The target is large ribosomal subunit protein bL17c.

Target sequence: MRHGNGLRKLNRTSEHRQAMLRNMMNSLITHEAIKTTLPKAKELRRVVEPMITLAKQSTVANRRLAFARLRDQDSVKKLFDELGPRYKTRPGGYTRILKMGFRVGDNAPMAFVELVDRPEPVAAAAVEEKTAS

Starting minibinder: EDLEGLSEEELLEKVREKKAVLERVIARHRAGEEIEDEEELDAFAENFTQALWIALRNPQYFSQELLEEAAEAFYAQ

The predicted pose of the binder on its target:
Amino acid sequence: MRHGNGLRKLNRTSEHRQAMLRNMMNSLITHEAIKTTLPKAKELRRVVEPMITLAKQSTVANRRLAFARLRDQDSVKKLFDELGPRYKTRPGGYTRILKMGFRVGDNAPMAFVELVDRPEPVAAAAVEEKTAS
Amino acid sequence: EDLEGLSEEELLEKVREKKAVLERVIARHRAGEEIEDEEELDAFAENFTQALWIALRNPQYFSQELLEEAAEAFYAQ
């Protein structure tokens, strides 16, 4: 294969892809729902679910691992303080991908990625009552 | 993928299986090999998540060093 046409991979592959996935992980942790293309949604699910599993045990080593990937203190704090405990008894499947039609222009398949069992926006903390029982 | 309630023998066999998977991917990463196949990446992600799940419940069978190396290899993909 000719090199000139194949070099796009150095400019758009590992480093760009890693930055994109990091940003999407931070967004999903922060907002608990994001809209992206379907292929990116599947990639996001692949990387964020082990992260949530890691957060179930709040150790210095695990927080350091998470920060090395997320590079955002607020995201790491929420991941370990809120998401880890929220999904502690669930063995996996913390995200749901919903197909959302096609984007105008390039007709890209779109998806909505959200965390399952999200708490209501109001201050009704049913989870706190469950843990207190 | 959720074999809860495993006997001790079944648990140890599962631990051995997950360690082998993690070690293979760590070795590929150290050799500079990347996983490009989407299905293989999905399979590795599933095995890594299951290994973390088992390690959470059975920390005596997984060293922190192994988990850290596996995470480095996984997120470098």

Every structure and binding effect described here comes from computation, and none has been measured.

Round 1. What happens when the binder's second helix takes the swaps L52Y, W53Y and L56T?

Prediction: Together they are expected to hurt. In the starting design, L52 rests against target P50, T53 and L54, W53 against target K56 and P91, and L56 against target K56 and Q57. The variant cannot be placed reliably, perhaps because a bulky tyrosine and a short threonine fit poorly where two leucines sat. The starting design remains the reference, the best so far and the basis for the next swaps.

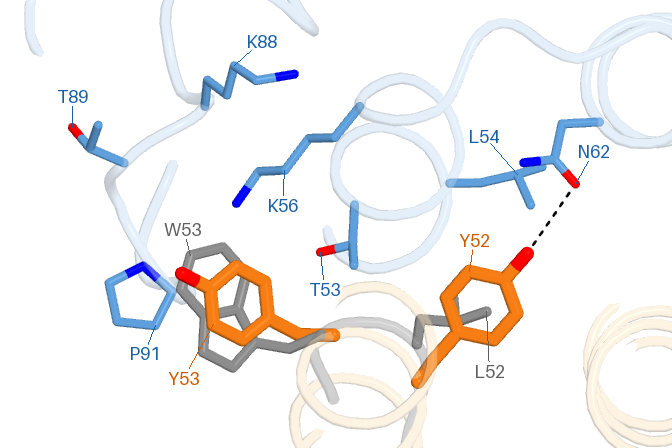
W53Y and L52Y near target T53, L54, K56 and P91, with old side chains gray, new ones orange and target residues blue. These views use one predicted model apiece and draw its polar contacts as dashes; some don't hold up in repeat predictions, and the text doesn't count them.

Round 2. How about E38D, D42Y and F48N, earlier in that helix?

Prediction: This set is expected to hurt badly. Binder E38 and D42 both form salt bridges with target R46, while F48 covers target P50. No dependable pose emerges after the swaps. Shortening one acid, removing the other and making the ring position polar plausibly undermine both charge pairing and packing.

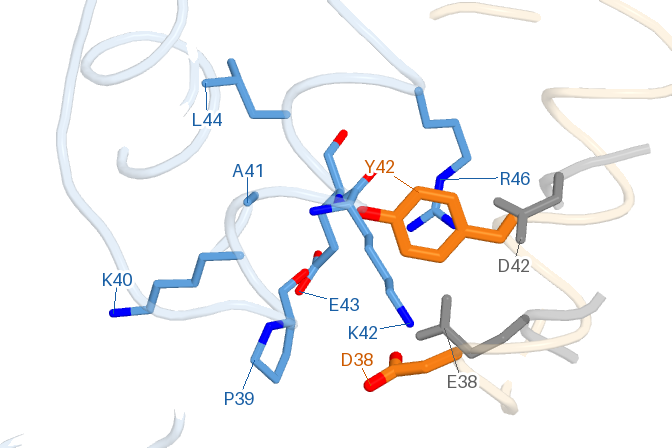
D42Y and E38D, overlaid on the reference pose, near target K42, E43 and R46.

Round 3. What do A45G and E46Y do in the middle of the second helix?

Prediction: They are expected to help. Glycine gives up alanine's contact with target R46, and binder position 46 has no steady partner before or after. Elsewhere, binder E38 gains a salt bridge to target K42, T49 meets target P50, and Q50 hydrogen-bonds to the backbone of target P91, while binder L56, A71 and F74 lose some packing. The benefit may therefore be indirect. Both swaps enter the reference.

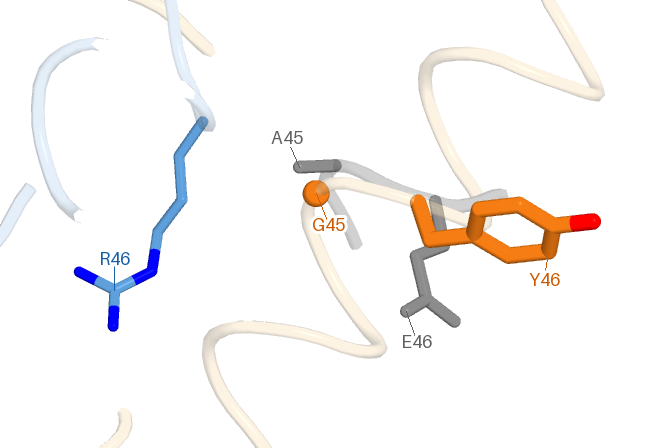
A45G and E46Y beside target R46.

Round 4. Suppose we pair E34L, in a binder loop, with Y75F, in the third helix?

Prediction: The pair is expected to hurt. L34 only grazes target L7, where E34 had no steady contact. F75 loses tyrosine's hydrogen bonds to the backbone of target V47 and M51, but lies against target P50, M51 and R69 and bonds to R69 through its own backbone. The binder also shifts, gaining some contacts but losing others, including its salt bridge to target K42. That rearrangement may contribute to the cost.

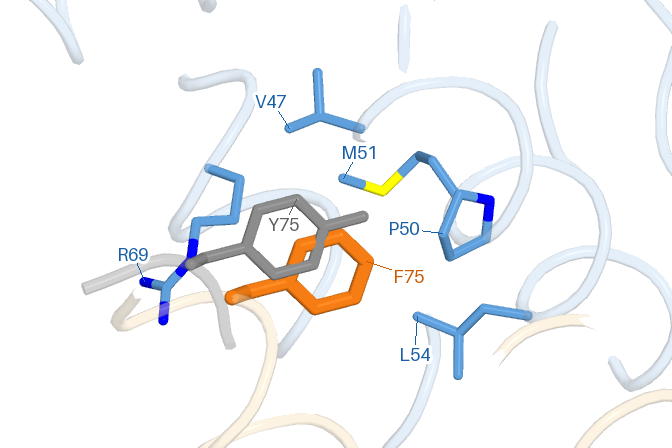
Y75F among target V47, P50, M51 and R69.

Round 5. And if E34L comes with the third-helix swap F74Y?

Prediction: This is expected to hurt a great deal. In the reference, binder F74 sits on target P50 and E34 has no lasting partner. The variant's placement is uncertain, and the old contacts do not explain so large a loss.

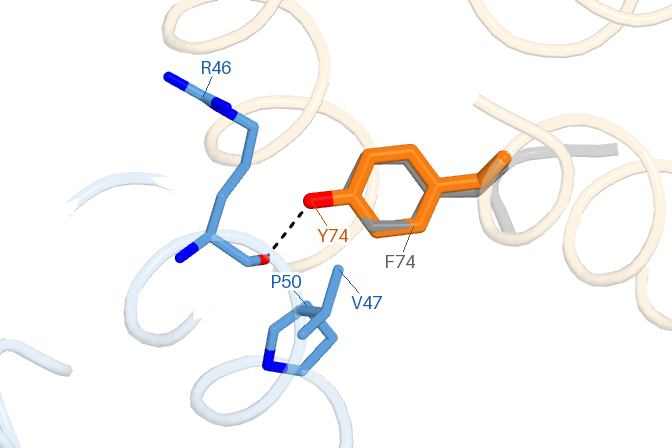
F74Y near target R46, V47 and P50.

Round 6. What follows from Q50W and W53V in the second helix?

Prediction: The swaps are expected to hurt severely. Binder Q50 hydrogen-bonds to the backbone of target P91, and W53 spreads over target T53, K56 and P91. With no trustworthy new pose, we can only infer that tryptophan may crowd the first site or that valine falls short at the second.

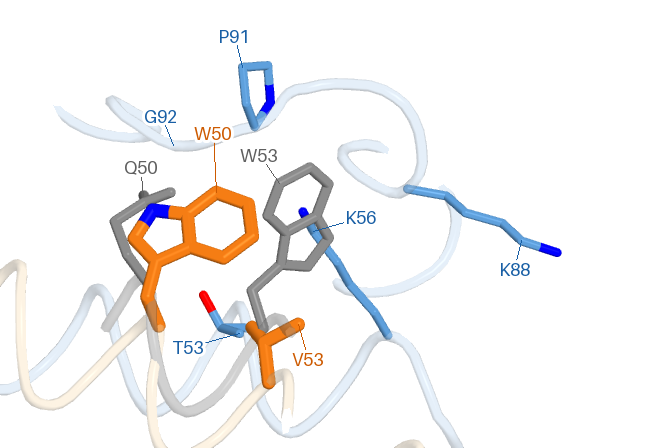
W53V and Q50W near target T53, K56, K88 and P91.

Round 7. Where do W53R and the third-helix swap E68A take us?

Prediction: They are expected to hurt greatly, and the binder finds no convincing position. The swaps remove the ring lying on target T53, K56 and P91 and trim the glutamate lying on target L65. Arginine could be repelled by target K56 and K88, although its effect cannot be separated from alanine's.

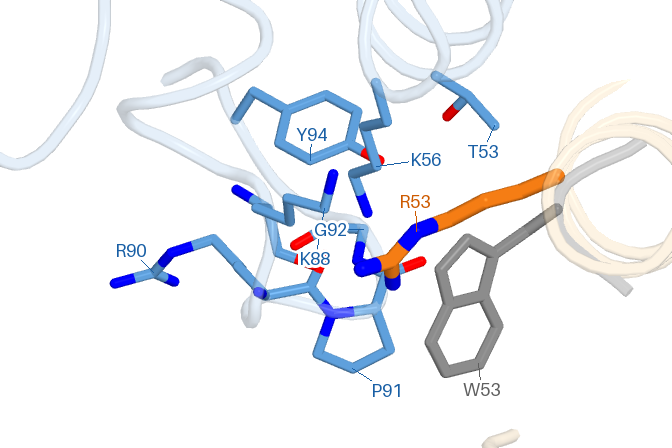
W53R, overlaid on the reference pose, near target K56, K88, R90 and P91.

Round 8. What if E34L, A71V and F74Y arrive together?

Prediction: This combination is expected to help greatly. In the third helix, V71 packs against target L65, which alanine only brushed. Y74 keeps the ring contact with target P50 and adds a hydrogen bond to the backbone of target R46. Binder position 34 still has no steady partner.

Only A71V separates this variant from round 5, so valine makes the difference in this setting. Its larger nonpolar side chain probably fills a gap, which may steady the helix enough for tyrosine to make its bond. All three swaps join the reference.

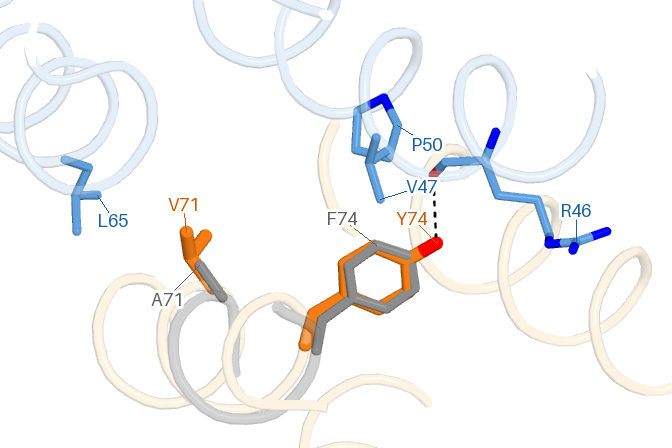
F74Y and A71V with target R46, V47, P50 and L65.

Round 9. How does the binder respond to L34E and L41E?

Prediction: These are expected to hurt badly. Binder position 34 lacks a steady contact either way, but L41, in the second helix, leans on target R46. E41 loses that contact, and the binder adopts a different pose. Arginine has a hydrocarbon stretch as well as a charge, and leucine may suit that stretch better than another acid does.

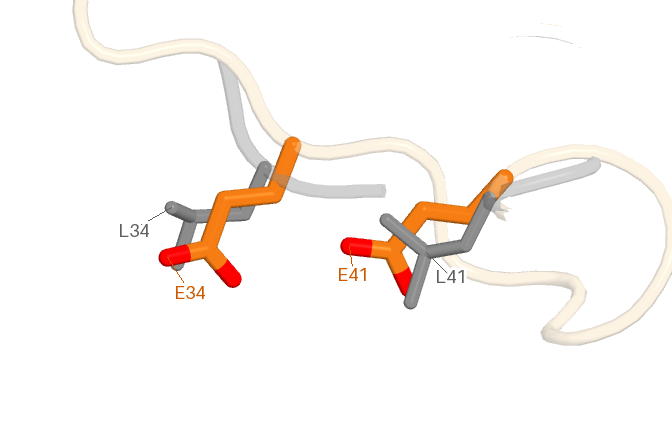
L41E and L34E, with the old binder laid onto the new pose and no target residue close enough to draw.

Round 10. What about Y75E and Q77W at the binder's tail end?

Prediction: They are expected to hurt substantially, leaving no clear binding arrangement. Binder Y75 nestles against target V47, M51 and R69 and bonds to the backbone there, whereas Q77 only skims target Q18. Trading a ring for a charge in a largely nonpolar site is the likelier cause, though the added tryptophan may contribute.

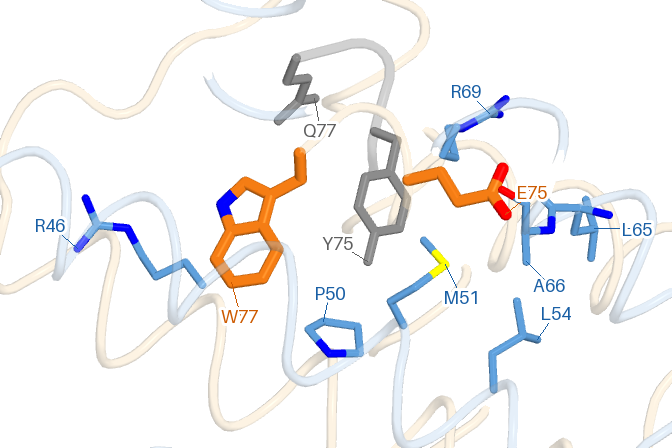
Y75E and Q77W, overlaid on the reference pose, near target P50, M51 and R69.

Round 11. What should we expect of D42Q, T49W and E68L?

Prediction: The trio is expected to hurt heavily. Binder D42 pairs with target R46, T49 touches target T53, and E68 lies along target L65. The new contacts are unresolved, but neutral glutamine cannot keep a salt bridge, and tryptophan may be too large for threonine's place.

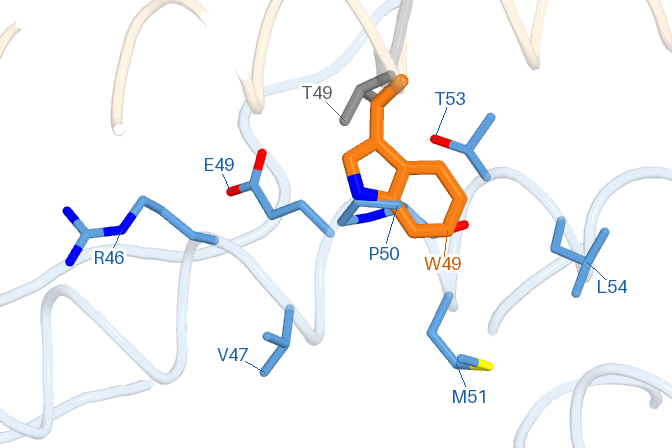
T49W, overlaid on the reference pose, near target E49, P50 and T53.

Round 12. How do E38K, L52F and L67Q fare?

Prediction: They are expected to hurt by a wide margin, with no reliable pose. E38K puts a positive charge where an acid paired with target R46. L52F enlarges a side chain fitted against target P50, T53 and L54. Either seems a likelier culprit than changing binder L67, which hardly reaches target N62 from the third helix.

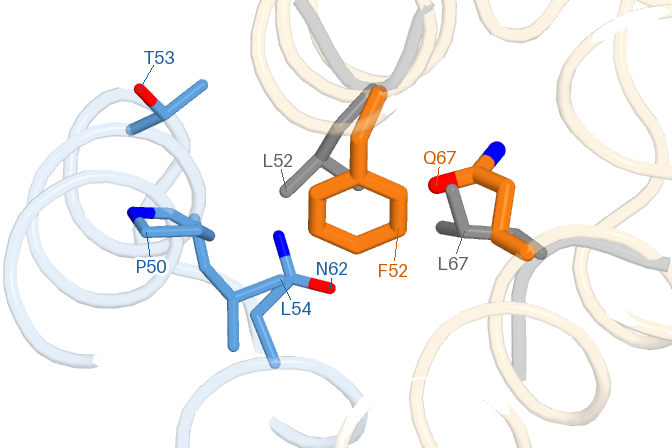
L52F and L67Q, overlaid on the reference pose, near target P50, T53, L54 and N62.

Round 13. What comes of combining L34E with E68A?

Prediction: The combination is expected to hurt sharply, and where the variant sits is unclear. Binder L34 has no steady partner, while E68 rests on target L65. Lost packing there may matter, but every swap tried at binder position 68 comes with others, so the blame stays open.

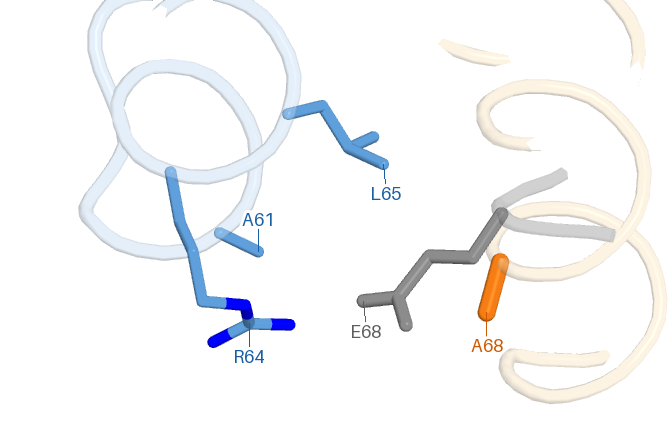
E68A, overlaid on the reference pose, near target A61, R64 and L65.

Round 14. Suppose we make G45A and Y75F?

Prediction: The two are expected to help. Alanine restores the contact with target R46 that glycine lacked. F75 gives up the hydroxyl's bonds to the target backbone, keeps its packing with target V47, M51 and R69, and adds P50. The backbone of binder E72 also gains a hydrogen bond to target R69.

Y75F was part of a setback in round 4, so its value may depend on its surroundings, or alanine, which favors helices, may supply the gain. This variant becomes the reference.

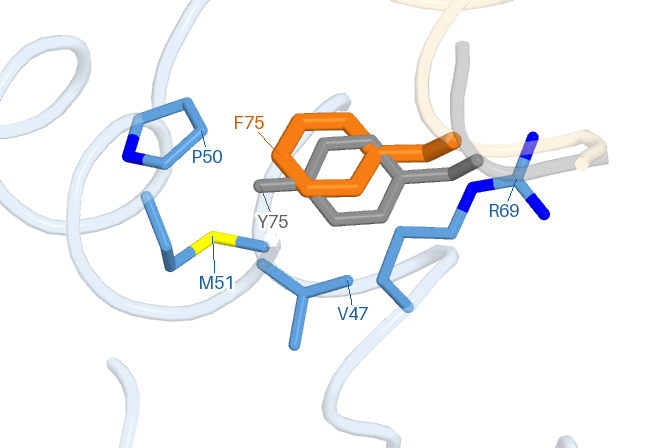
Y75F beside target V47, P50, M51 and R69.

Round 15. What do K14R, in the first helix, and W53N bring?

Prediction: Little change is expected, and the reference stays. Neither residue at binder position 14 holds on to the target. W53 lies across target K56, K88 and P91, whereas N53 touches target T53 and hydrogen-bonds to K56 and the backbone of P91. Those polar bonds seem to compensate for the lost ring.

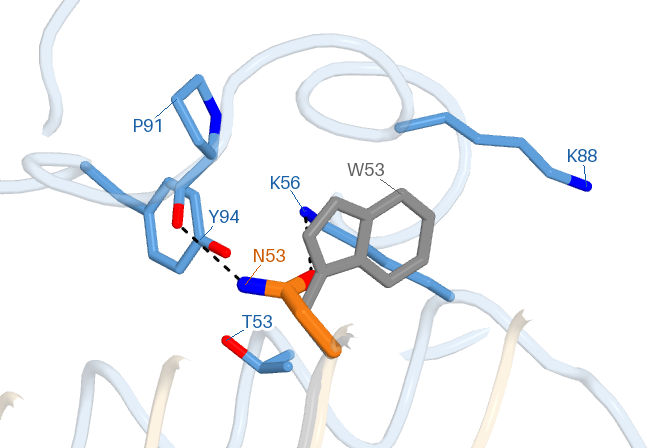
W53N among target T53, K56, K88 and P91.

Round 16. And W53Q together with Q77T?

Prediction: They are expected neither to help nor to hurt appreciably, and are not kept. Binder Q53 retains tryptophan's contact with target P91 and hydrogen-bonds to that residue's backbone and to target K56. At the tail, T77 loses a backbone hydrogen bond to target Q18 and merely brushes target S14 and Q18. Again, an amide appears able to stand in for the ring.

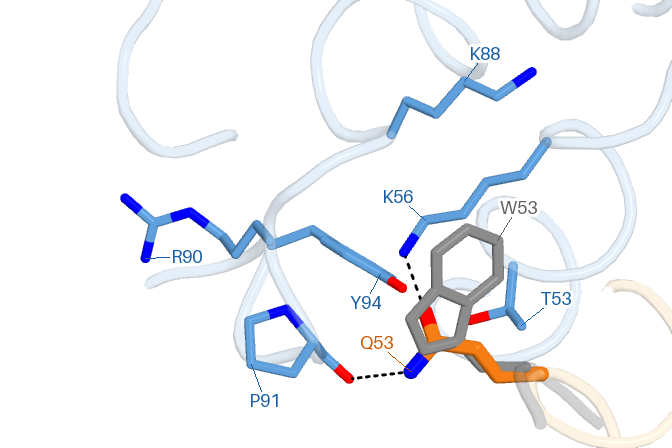
W53Q near target T53, K56, K88 and P91.

Round 17. What is the effect of A31S, in the first helix, with Y74F?

Prediction: Binding is expected to stay about level, so the reference holds. Binder position 31 has no steady contact either way. F74 loses the bond to the backbone of target R46 but stays on target P50, which binder T49 now also reaches. The hydroxyl looks dispensable here.

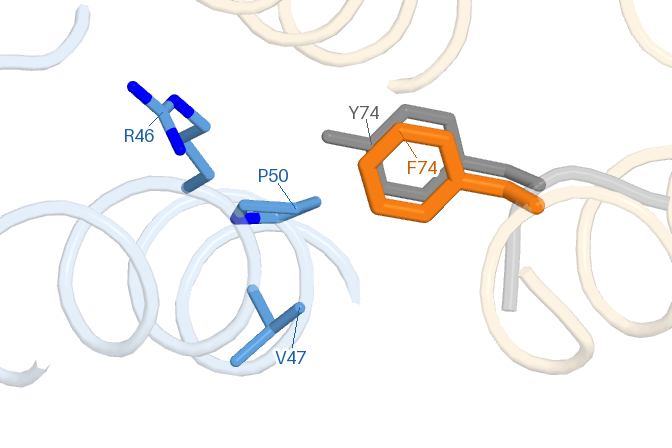
Y74F beside target R46, V47 and P50.

Round 18. How about D42A with Q64F, in the third helix?

Prediction: These swaps are expected to hurt severely, and no credible pose results. Alanine removes the salt bridge from binder D42 to target R46, while Q64 had only a glancing contact with target A61 and N62. Every variant lacking D42 fares badly, which suggests that the acid matters, though it never changes alone.

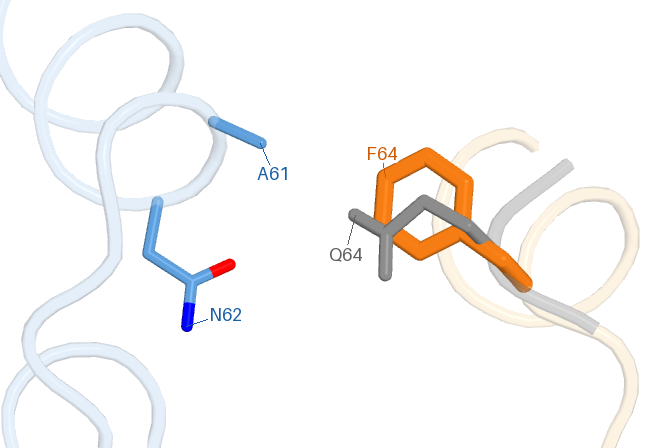
Q64F near target A61 and N62.

Round 19. What happens with L34M, Q50R and E72A?

Prediction: No real difference is expected, and the swaps are left behind. In the loop, M34 trades leucine's contact with target G6 for a faint one with target L10. Binder R50 loses glutamine's bond to the backbone of target P91. In the third helix, A72 drops the contact with target L65 but keeps its backbone bond to target R69, which needs no particular side chain. The lost contacts appear to be secondary.

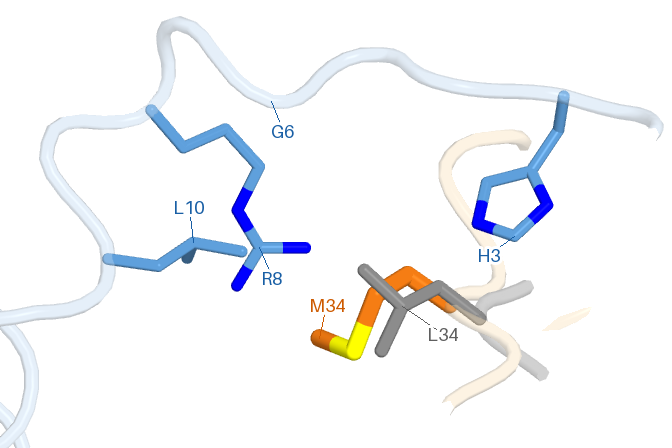
L34M near target H3, G6, R8 and L10.

The best design overall is the reference from round 14, predicted to bind far better than the start and modelled with a confident interface. It carries E34L, E46Y, A71V, F74Y and Y75F, with alanine restored at position 45.

Final sequence: EDLEGLSEEELLEKVREKKAVLERVIARHRAGELIEDEEELDAFAYNFTQALWIALRNPQYFSQELLEEAVEAYFAQ

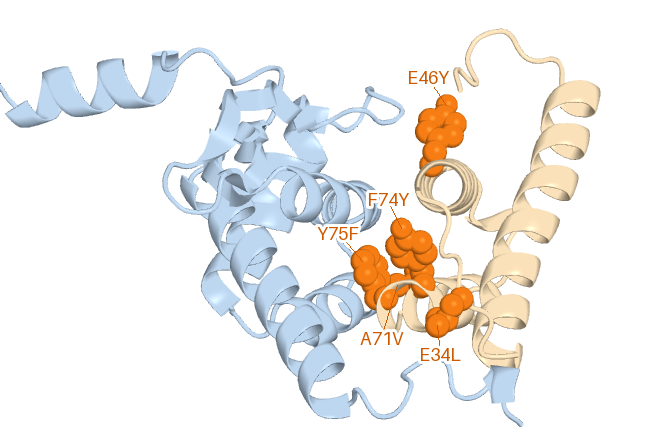
The final complex, with the target pale blue, the binder pale orange and side chains that differ from the start as orange spheres.

So what does this target want from a binder? Around target R46, the predictions favor acids at binder positions 38 and 42, backed by nonpolar L41 and A45. Across target P50, T53 and L54, they favor the close packing of binder F48, T49, L52 and L56. On the third helix, they favor valine at 71 against target L54 and L65, the most clearly isolated gain, and aromatic rings at 74 and 75, the first on target P50 and the second among V47, P50, M51 and R69. Neither ring seems to require a hydroxyl. Binder position 53, facing target K56 and P91, accepts tryptophan or a neutral amide.

The warnings are less certain, because they come from combined swaps. The predictions disfavor removing or reversing the binder's charges near target R46, placing acids at binder positions 41 or 75, adding bulk at 49 or 52, putting valine or arginine at 53, and replacing E68.